# Substitutions in a minibinder against a DUF6088 family protein

The target, a DUF6088 family protein from Desulfovibrio: MKLIFRIRRSIARRKGSVVLTRDFSGFGSKAAVAKALRELVGSNVLCRLGYGVYGKLRFVGHLGRYALQRPFEGMAEEALRRLGVSCGPGRAQRAYLEGKTNQVPMTVAFEVGTRIRRKLGLGELKVSYERNRSHGTRHDRGLQP

The starting design, a minibinder of 65 residues: SREEKEAIIRFFLRHVESPALRSFLEQGIVLLLGSDEADLDPADRRFYARFMHVYRRLRREAERR

This is the structural model for those sequences.
Amino acid sequence: MKLIFRIRRSIARRKGSVVLTRDFSGFGSKAAVAKALRELVGSNVLCRLGYGVYGKLRFVGHLGRYALQRPFEGMAEEALRRLGVSCGPGRAQRAYLEGKTNQVPMTVAFEVGTRIRRKLGLGELKVSYERNRSHGTRHDRGLQP
Amino acid sequence: SREEKEAIIRFFLRHVESPALRSFLEQGIVLLLGSDEADLDPADRRFYARFMHVYRRLRREAERR
């Protein structure tokens, strides 16, 4: 069976909405896996969320097109957890959840406990990182909101 | 309820013109079609709350016309 078919089948059987390049390291060489994943992006099985990070797509009849299987920020949170990053809702969402504002936040921001340099996004959708205020160290520079 | 979900989806498919708002609402449509609210993880549950807030606001605006 060709490598790309083995990978596609594995993606379909996996729970969760995010896969990483390293999830397929046992399937073939790094270059061959990377090539297969790029082809799956081209065929709307996946979308690229960032370096080595992919989201699953599904065809959505009501929309007449392929779309994310779940909201972007849920997929981004899943990706961060898969990368070993502890995260929670960012400042604007916390204010909304606490009833301090009636403005609905549309941006995707996470409070993170560690420095992270990963760029996660899809088109105009982008992830911002905010440092954990209660657990930050004195030398932490943090990501700016 | 499923009947309410379908009504919400039809409303958005007929009434939304803004590209940025469209992306947000399409993500909400995907959420409504996929899982019951009881099965949502915390991130999706937070999104659902915001999505329903926006839906109710837009519906009220449409009714005032």

All structures and outcomes here are computed predictions, and none has been tested in the laboratory.

The binder has three helices. Helices 1 and 2 meet target H62 and L63, and helix 2 also reaches target R65, Q69, P71, F72 and M106. The following loop and helix 3 form salt bridges with target R70, E73 and E77. Further along, helix 3 lies against target Y96, V104 and P105.

Each trial modifies the working design, meaning the best design so far, which at first is the starting sequence. Target residues are labeled as such, and all others belong to the binder.

## Trial 1: D44F/F47L/R57L

In helix 3, D44 forms a salt bridge with target R70, F47 rests on target P71, and R57 hydrogen-bonds to the backbone of target N102. Computed binding goes down sharply, and the substitutions are dropped.

F44 and L47 both lie against target P71, while L57 has no steady partner. The binder shifts, and I9, E26 and Q27 lose packing contacts. Losing a charge pair and an aromatic ring at 47 may unseat it, though the effects cannot be separated.

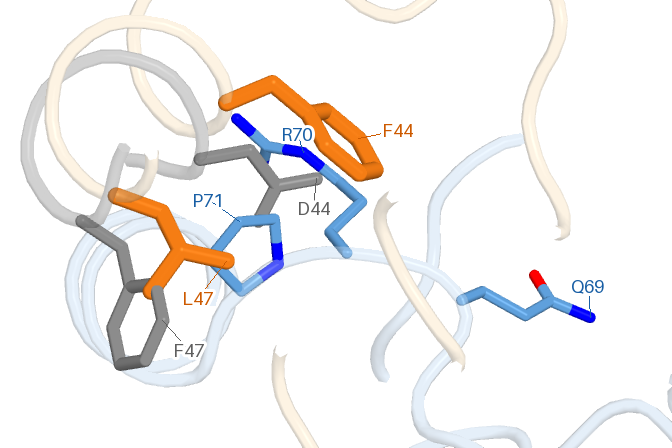
D44F and F47L near target Q69, R70 and P71, with the old binder laid onto the new pose (old side chains gray, new ones orange, target residues blue). In every panel, a dashed line is a polar contact in that particular model; only those that persist from model to model count as bonds in the text.

## Trial 2: S23R/Q27T/H53R

In helix 2, S23 grazes target L125, while Q27 touches target P71 and hydrogen-bonds to the backbone of target F72. H53, in helix 3, sits against target Y96 and V104 and hydrogen-bonds to the tyrosine. The calculation strongly disfavors this set, so the working design stands.

R23 still only grazes the target. T27 and R53 keep their packing but lose the hydrogen bonds. Threonine is probably too short to reach the backbone, and arginine may fit poorly where a compact ring sat.

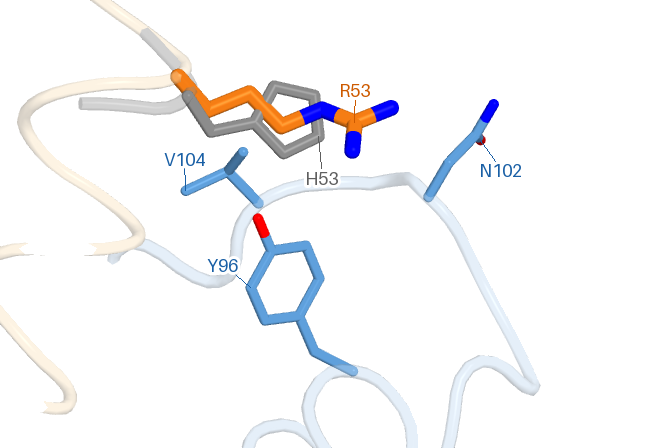
H53R beside target Y96, N102 and V104.

## Trial 3: Y48H

Y48, in helix 3, makes no lasting contact with the target. Computed binding is about the same, and tyrosine stays. H48 finds no partner either, which probably explains why exchanging the rings matters little.

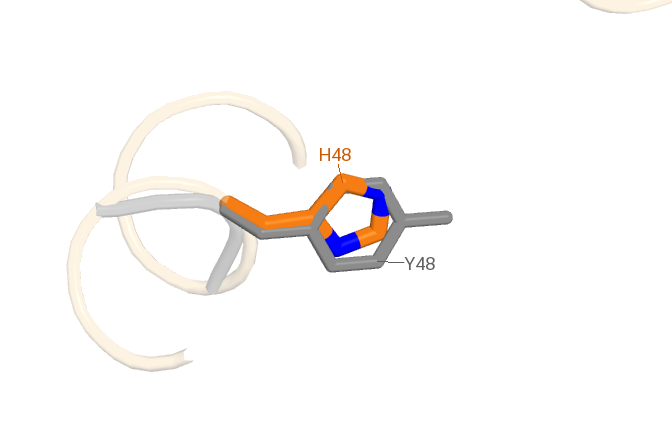
Y48H, with no target residue close enough to draw.

## Trial 4: A43L

A43, early in helix 3, lightly brushes target R70, E73, G74 and E77. The calculation shows no real preference, and the substitution is not kept.

L43 settles against target G74 and E77, and D44 and F47 gain packing. However, R46 loses its salt bridge to target E77 and its hydrogen bond to target Q93, so gains and losses may cancel.

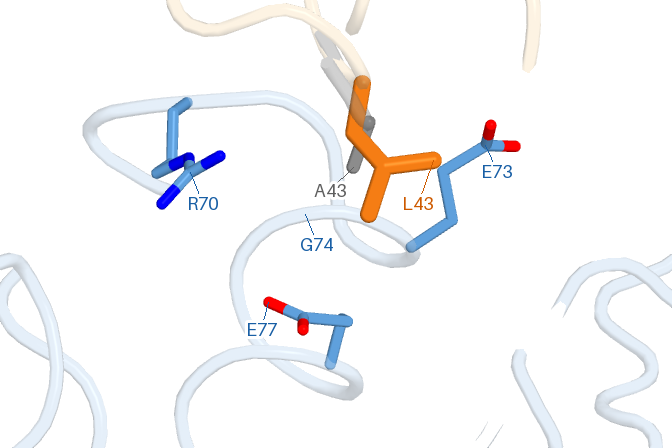
A43L among target R70, E73, G74 and E77.

## Trial 5: L13A/Q27E/V30S

L13, in helix 1, skims target H62 and L63. Q27 meets target P71 and the F72 backbone, and V30 leans on target Q69. Computed binding goes down, leaving the working design as it is.

A13 loses touch with the target, E27 keeps the glutamine's contacts, and S30 hydrogen-bonds to target R58. Polar groups must give up water to form such bonds, so these may not repay the lost nonpolar contact. The new charge at 27 could also contribute.

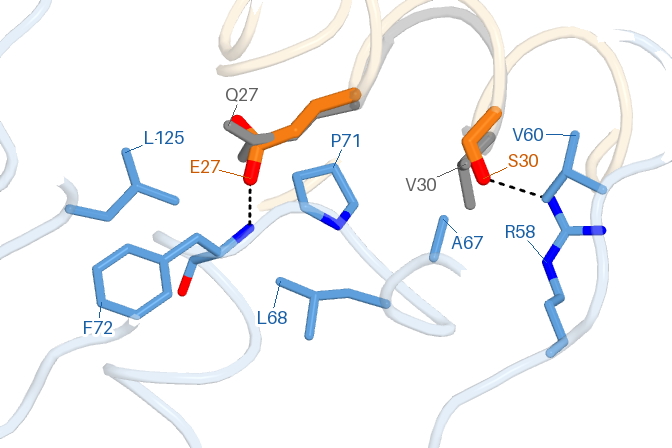
V30S and Q27E with nearby target residues, including R58, V60, P71 and F72.

## Trial 6: V30A/F47G/R50M

V30 touches target Q69, and F47 covers target P71. R50, in helix 3, pairs with target E73, lies along target Y96, V104 and P105, and hydrogen-bonds to that proline's backbone. The variant is heavily disfavored by the calculation and discarded.

The binder can no longer be placed reliably, so its new contacts are unknown. Alanine and glycine remove packing surface, glycine tends to destabilize helices, and methionine lacks arginine's charge and hydrogen-bond donors. Any of these could matter.

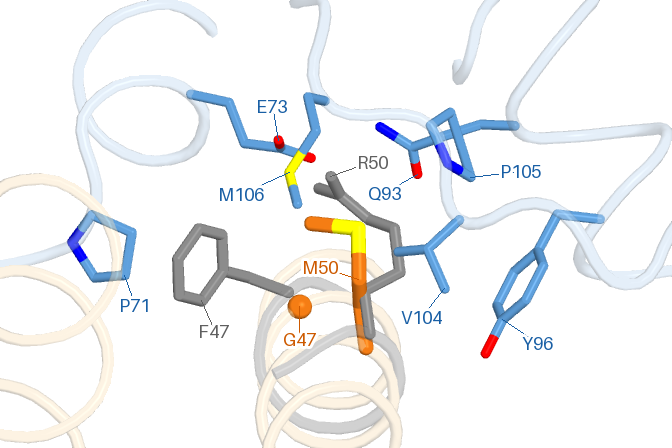
R50M and F47G laid onto the earlier design's pose, near target P71, E73, Y96, V104 and P105.

## Trial 7: L33I/A49K/R57M

L33, in helix 2, contacts target H62. In helix 3, A49 just reaches target Y96, and R57 bonds to the backbone of target N102. Computed binding holds roughly level, and nothing is carried forward.

I33 keeps the histidine contact, K49 lies against target Y96, and M57 has no stable contact. The hydrogen bond from R57 appears dispensable, unless the other substitutions compensate for it.

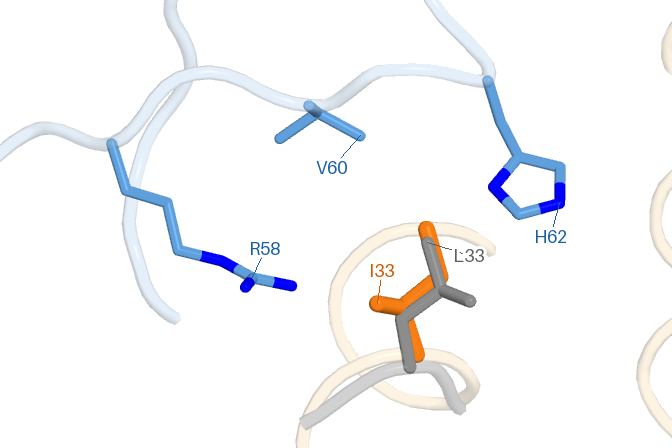
L33I near target R58, V60 and H62.

## Trial 8: L21Q/L33M/D44E

L21, in helix 2, sits against target M106, L33 touches target H62, and D44 pairs with target R70. The calculation disfavors the combination, which is set aside.

M33 and E44 keep their partners, but Q21 only brushes the methionine. The hydrogen bond to target Q93 passes from R46 to R50, and R57 loses its own. Placing a polar amide beside a nonpolar side chain is a plausible cost, although L21Q is not tested alone.

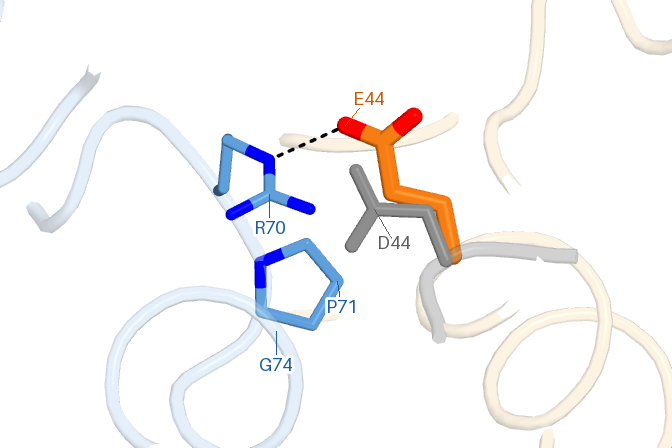
D44E beside target R70, P71 and G74.

## Trial 9: L31T

L31, in helix 2, rests against target P71. Computed binding is essentially unchanged, and leucine remains.

The smaller T31 hardly reaches the proline, and R57 loses its backbone bond. Meanwhile D44 gains packing against target R70 and P71, and R46 pairs with target E73, which may make up the difference.

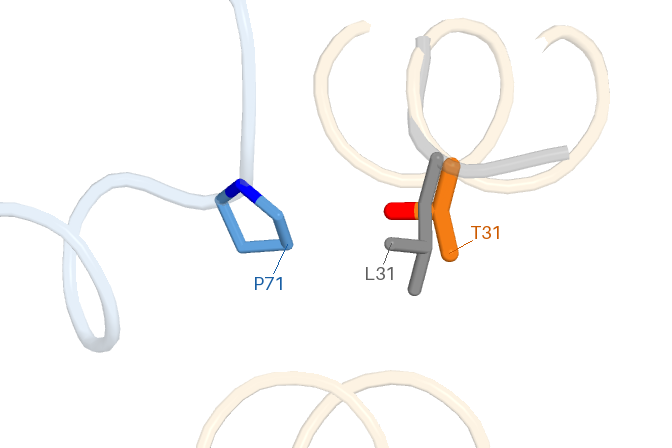
L31T next to target P71.

## Trial 10: E6Q/L31W/H53L

E6, in helix 1, hydrogen-bonds to target H62. L31 touches target P71, and H53 engages target Y96 and V104. Computed binding goes down steeply, and the set is rejected.

Q6 loses its partner. W31 contacts the proline while Q27 ceases to, which suggests crowding by the large ring. L53 still touches target Y96 but gives up the hydrogen bond and the contact with target V104. The cost may be spread across these sites.

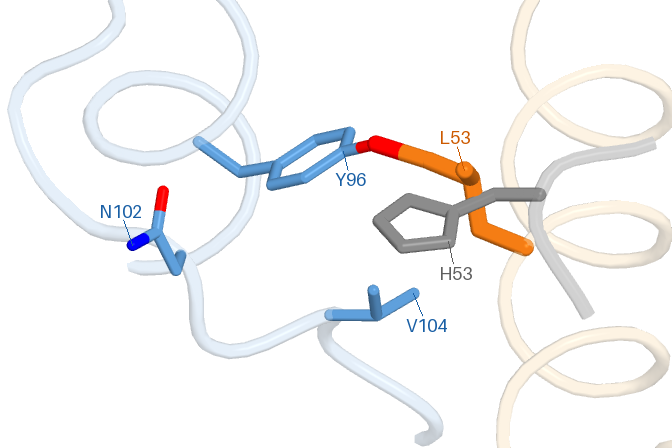
H53L with target Y96, N102 and V104.

## Trial 11: S18D/L33Y/H53E

S18 lies in a loop with no steady target contact. L33 meets target H62, and H53 lies against target Y96 and V104. The calculation rates the variant about level with the working design, which is retained.

D18 stays free of the target, Y33 keeps the histidine contact, and E53 touches only target V104. The hydrogen bond to target Y96 can therefore be lost without a net predicted penalty, at least alongside these other substitutions.

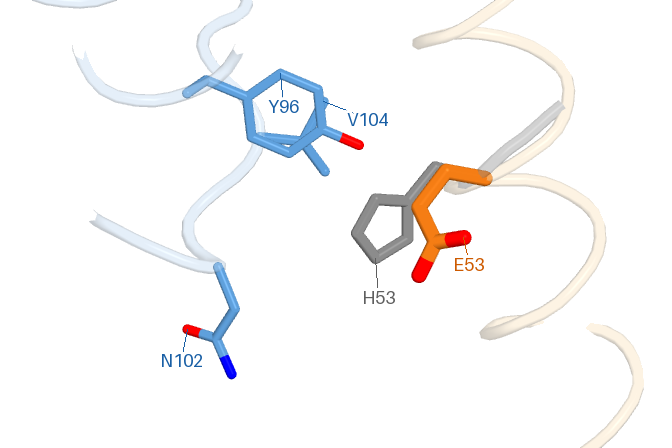
H53E near target Y96, N102 and V104.

## Trial 12: H53F

Here H53, with its hydrogen bond to target Y96 and its packing against target Y96 and V104, is replaced alone. Computed binding goes down, so histidine stays.

F53 touches only target V104, R57 loses its backbone bond, and the polar contacts of R46 and R50 rearrange. Since E53 also loses the tyrosine, that loss is an incomplete explanation. The position may prefer a polar side chain of modest size, which would also fit the trials containing arginine and leucine.

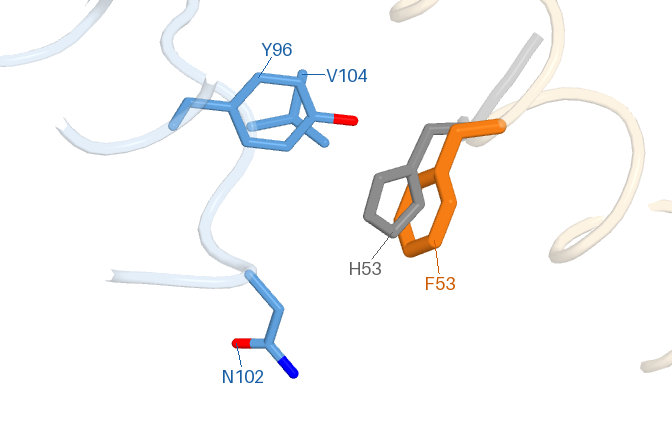
H53F alongside target Y96, N102 and V104.

## Trial 13: S23Y

S23 makes only glancing contact with target L125. Computed binding hardly moves, and serine is retained. Y23 reaches target E124, but this contact seems to add little, perhaps because it lies at the rim of the site.

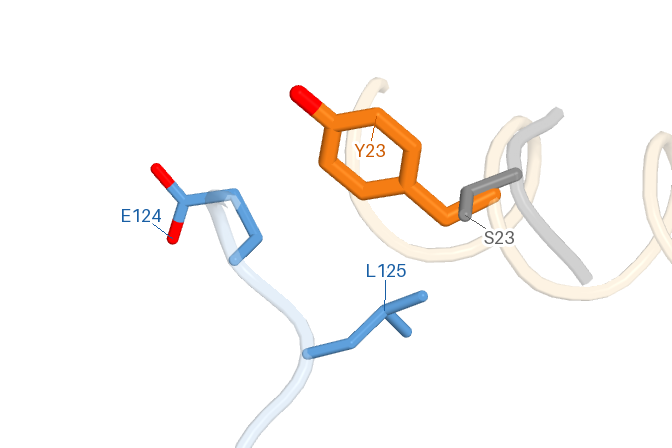
S23Y near target E124 and L125.

## Trial 14: L13R/S18N/L25F

L13 skims target H62 and L63, while S18 in the loop and L25 in helix 2 have no regular target partners. Computed binding goes up, and this variant becomes the working design.

R13 hydrogen-bonds to the backbone of target H62, as E6 loses its bond to that residue. Arginine's long side chain is well suited to reaching a backbone carbonyl, making this a plausible source of the gain. N18 and F25 make no steady target contact but could influence the binder's fold, so the credit belongs to the set.

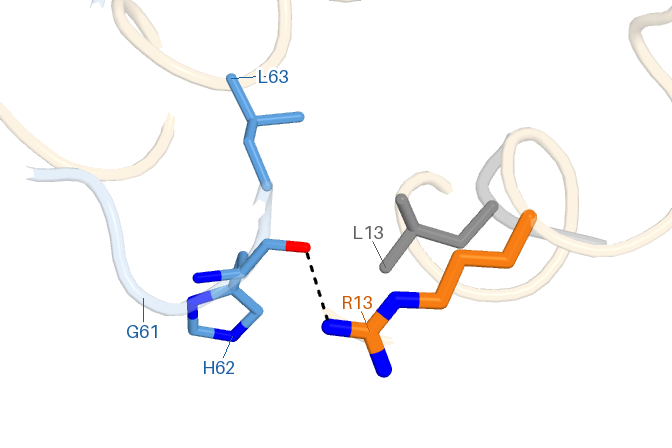
L13R beside target G61, H62 and L63.

## Trial 15: Y48H

In the new working design, Y48 still has no lasting target contact. The calculation is again indifferent, and the substitution is left out. H48 also stays clear of the target, consistent with a position outside the interface.

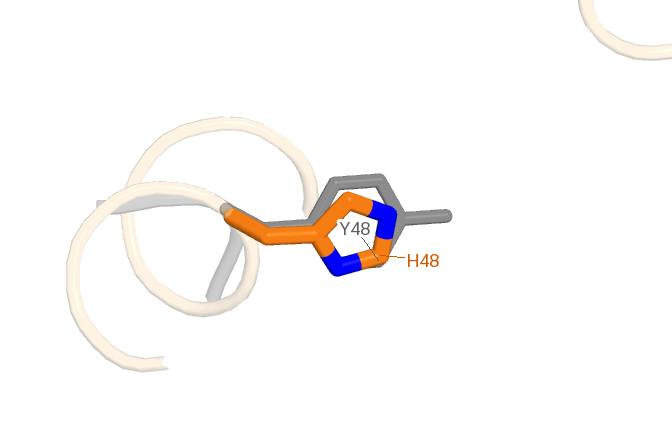
Y48H, with no target residue near enough to be shown.

## Trial 16: A49L

A49, in helix 3, lightly touches target Y96. Leucine is favored by the calculation and joins the working design.

L49 brushes target L97 as well as Y96. The gain belongs to this substitution, but such light contacts do not fully explain it. Leucine may shield a little more nonpolar surface without the charge that lysine brings in trial 7.

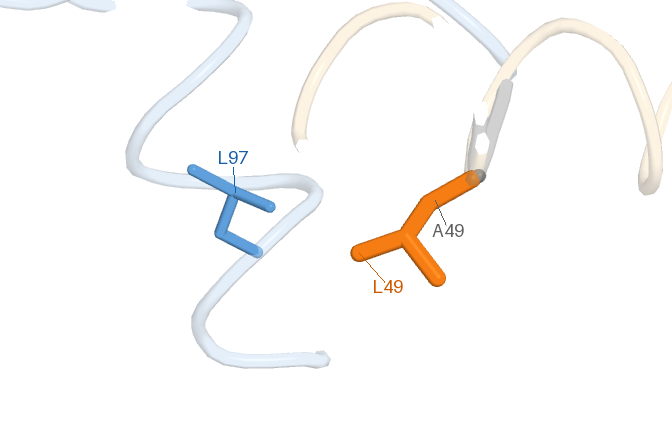
A49L next to target L97.

## Trial 17: D41E

D41, in the loop before helix 3, forms a salt bridge with target R70. Computed binding stays about where it is, and aspartate is kept.

The longer E41 loses the salt bridge and only grazes the arginine. This pairing seems to matter little, possibly because D44 still supplies a negative partner.

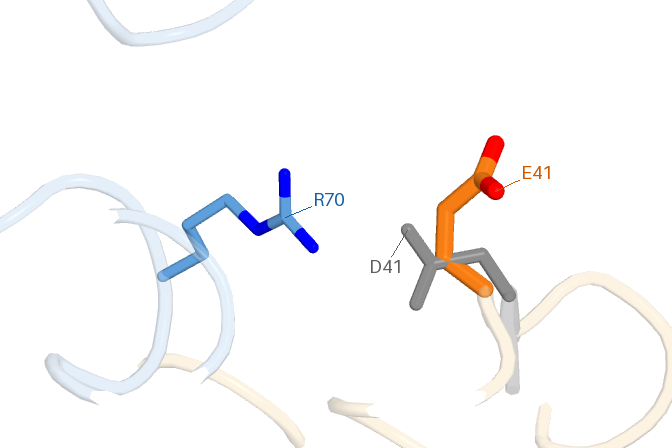
D41E beside target R70.

## Trial 18: I29V/V30H/R50H

In helix 2, I29 contacts target L63 and V30 contacts target Q69. R50 pairs with target E73, bonds to the backbone of target P105, and lies along target Q93, Y96, V104 and P105. Computed binding goes down by a wide margin, and the working design stands.

V29 loses contact, while H30 meets target R58, V60 and Q69 and bonds to the backbone of target L68. H50 touches target Y96 and bonds to the backbone of target Q103, but the salt bridge is gone. F24 moves from target M106 to V104, and H53 loses its hydrogen bond and its valine contact. Histidine probably cannot match arginine's reach and charge, although the helix 2 substitutions may share the blame.

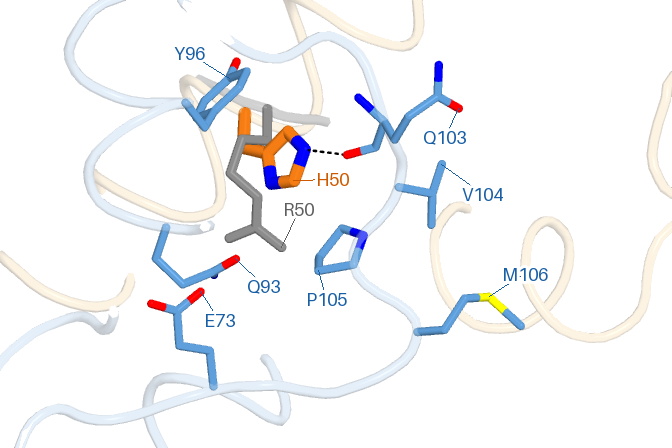
R50H among target E73, Q93, Y96, Q103, V104, P105 and M106.

## The final design: L13R/S18N/L25F/A49L

The best design overall combines the substitutions of trials 14 and 16. The calculation favors it over the start and predicts its interface with confidence.

Its sequence: SREEKEAIIRFFRRHVENPALRSFFEQGIVLLLGSDEADLDPADRRFYLRFMHVYRRLRREAERR

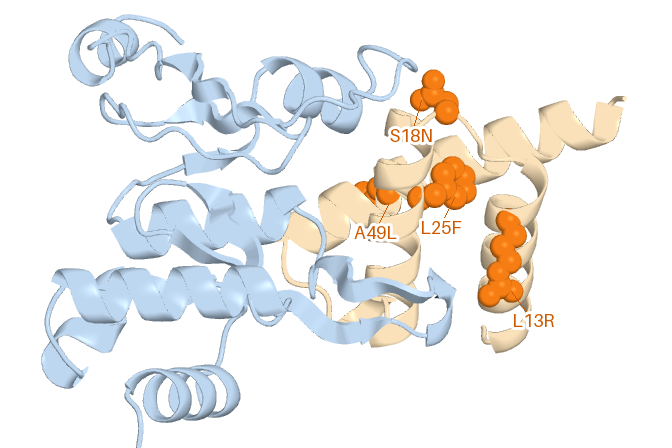
The whole final complex, with the target pale blue, the binder pale orange and the side chains that differ from the start as orange spheres.

## What this target wants from a binder

Along helix 3, the predictions favor arginine at 50, whose charged tip pairs with target E73 while its long side chain lies against target Y96, V104 and P105. Both variants lacking it fare far worse, though each carries other substitutions. Single substitutions support leucine over alanine at 49 and histidine over phenylalanine at 53.

Around target R70, P71 and F72, the favored arrangement has an acidic residue at 44, an aromatic ring at 47 and a glutamine at 27 that reaches the backbone. Helix 2 presents nonpolar side chains at 21, 24, 29 and 30 toward target M106, L63 and Q69. Arginine at 13, introduced together with N18 and F25, reaches the backbone of target H62. These preferences are less certain because they rest on modelled contacts and combined substitutions.

Computed binding tolerates the single substitutions tried at 23, 31, 41, 43 and 48, and positions 33 and 57 also appear flexible. The predictions argue against sets that shorten R50, shrink F47, remove the charge at 44 or make the nonpolar face of helix 2 more polar. Extra contact alone, as at 23 or 43, brings no predicted gain.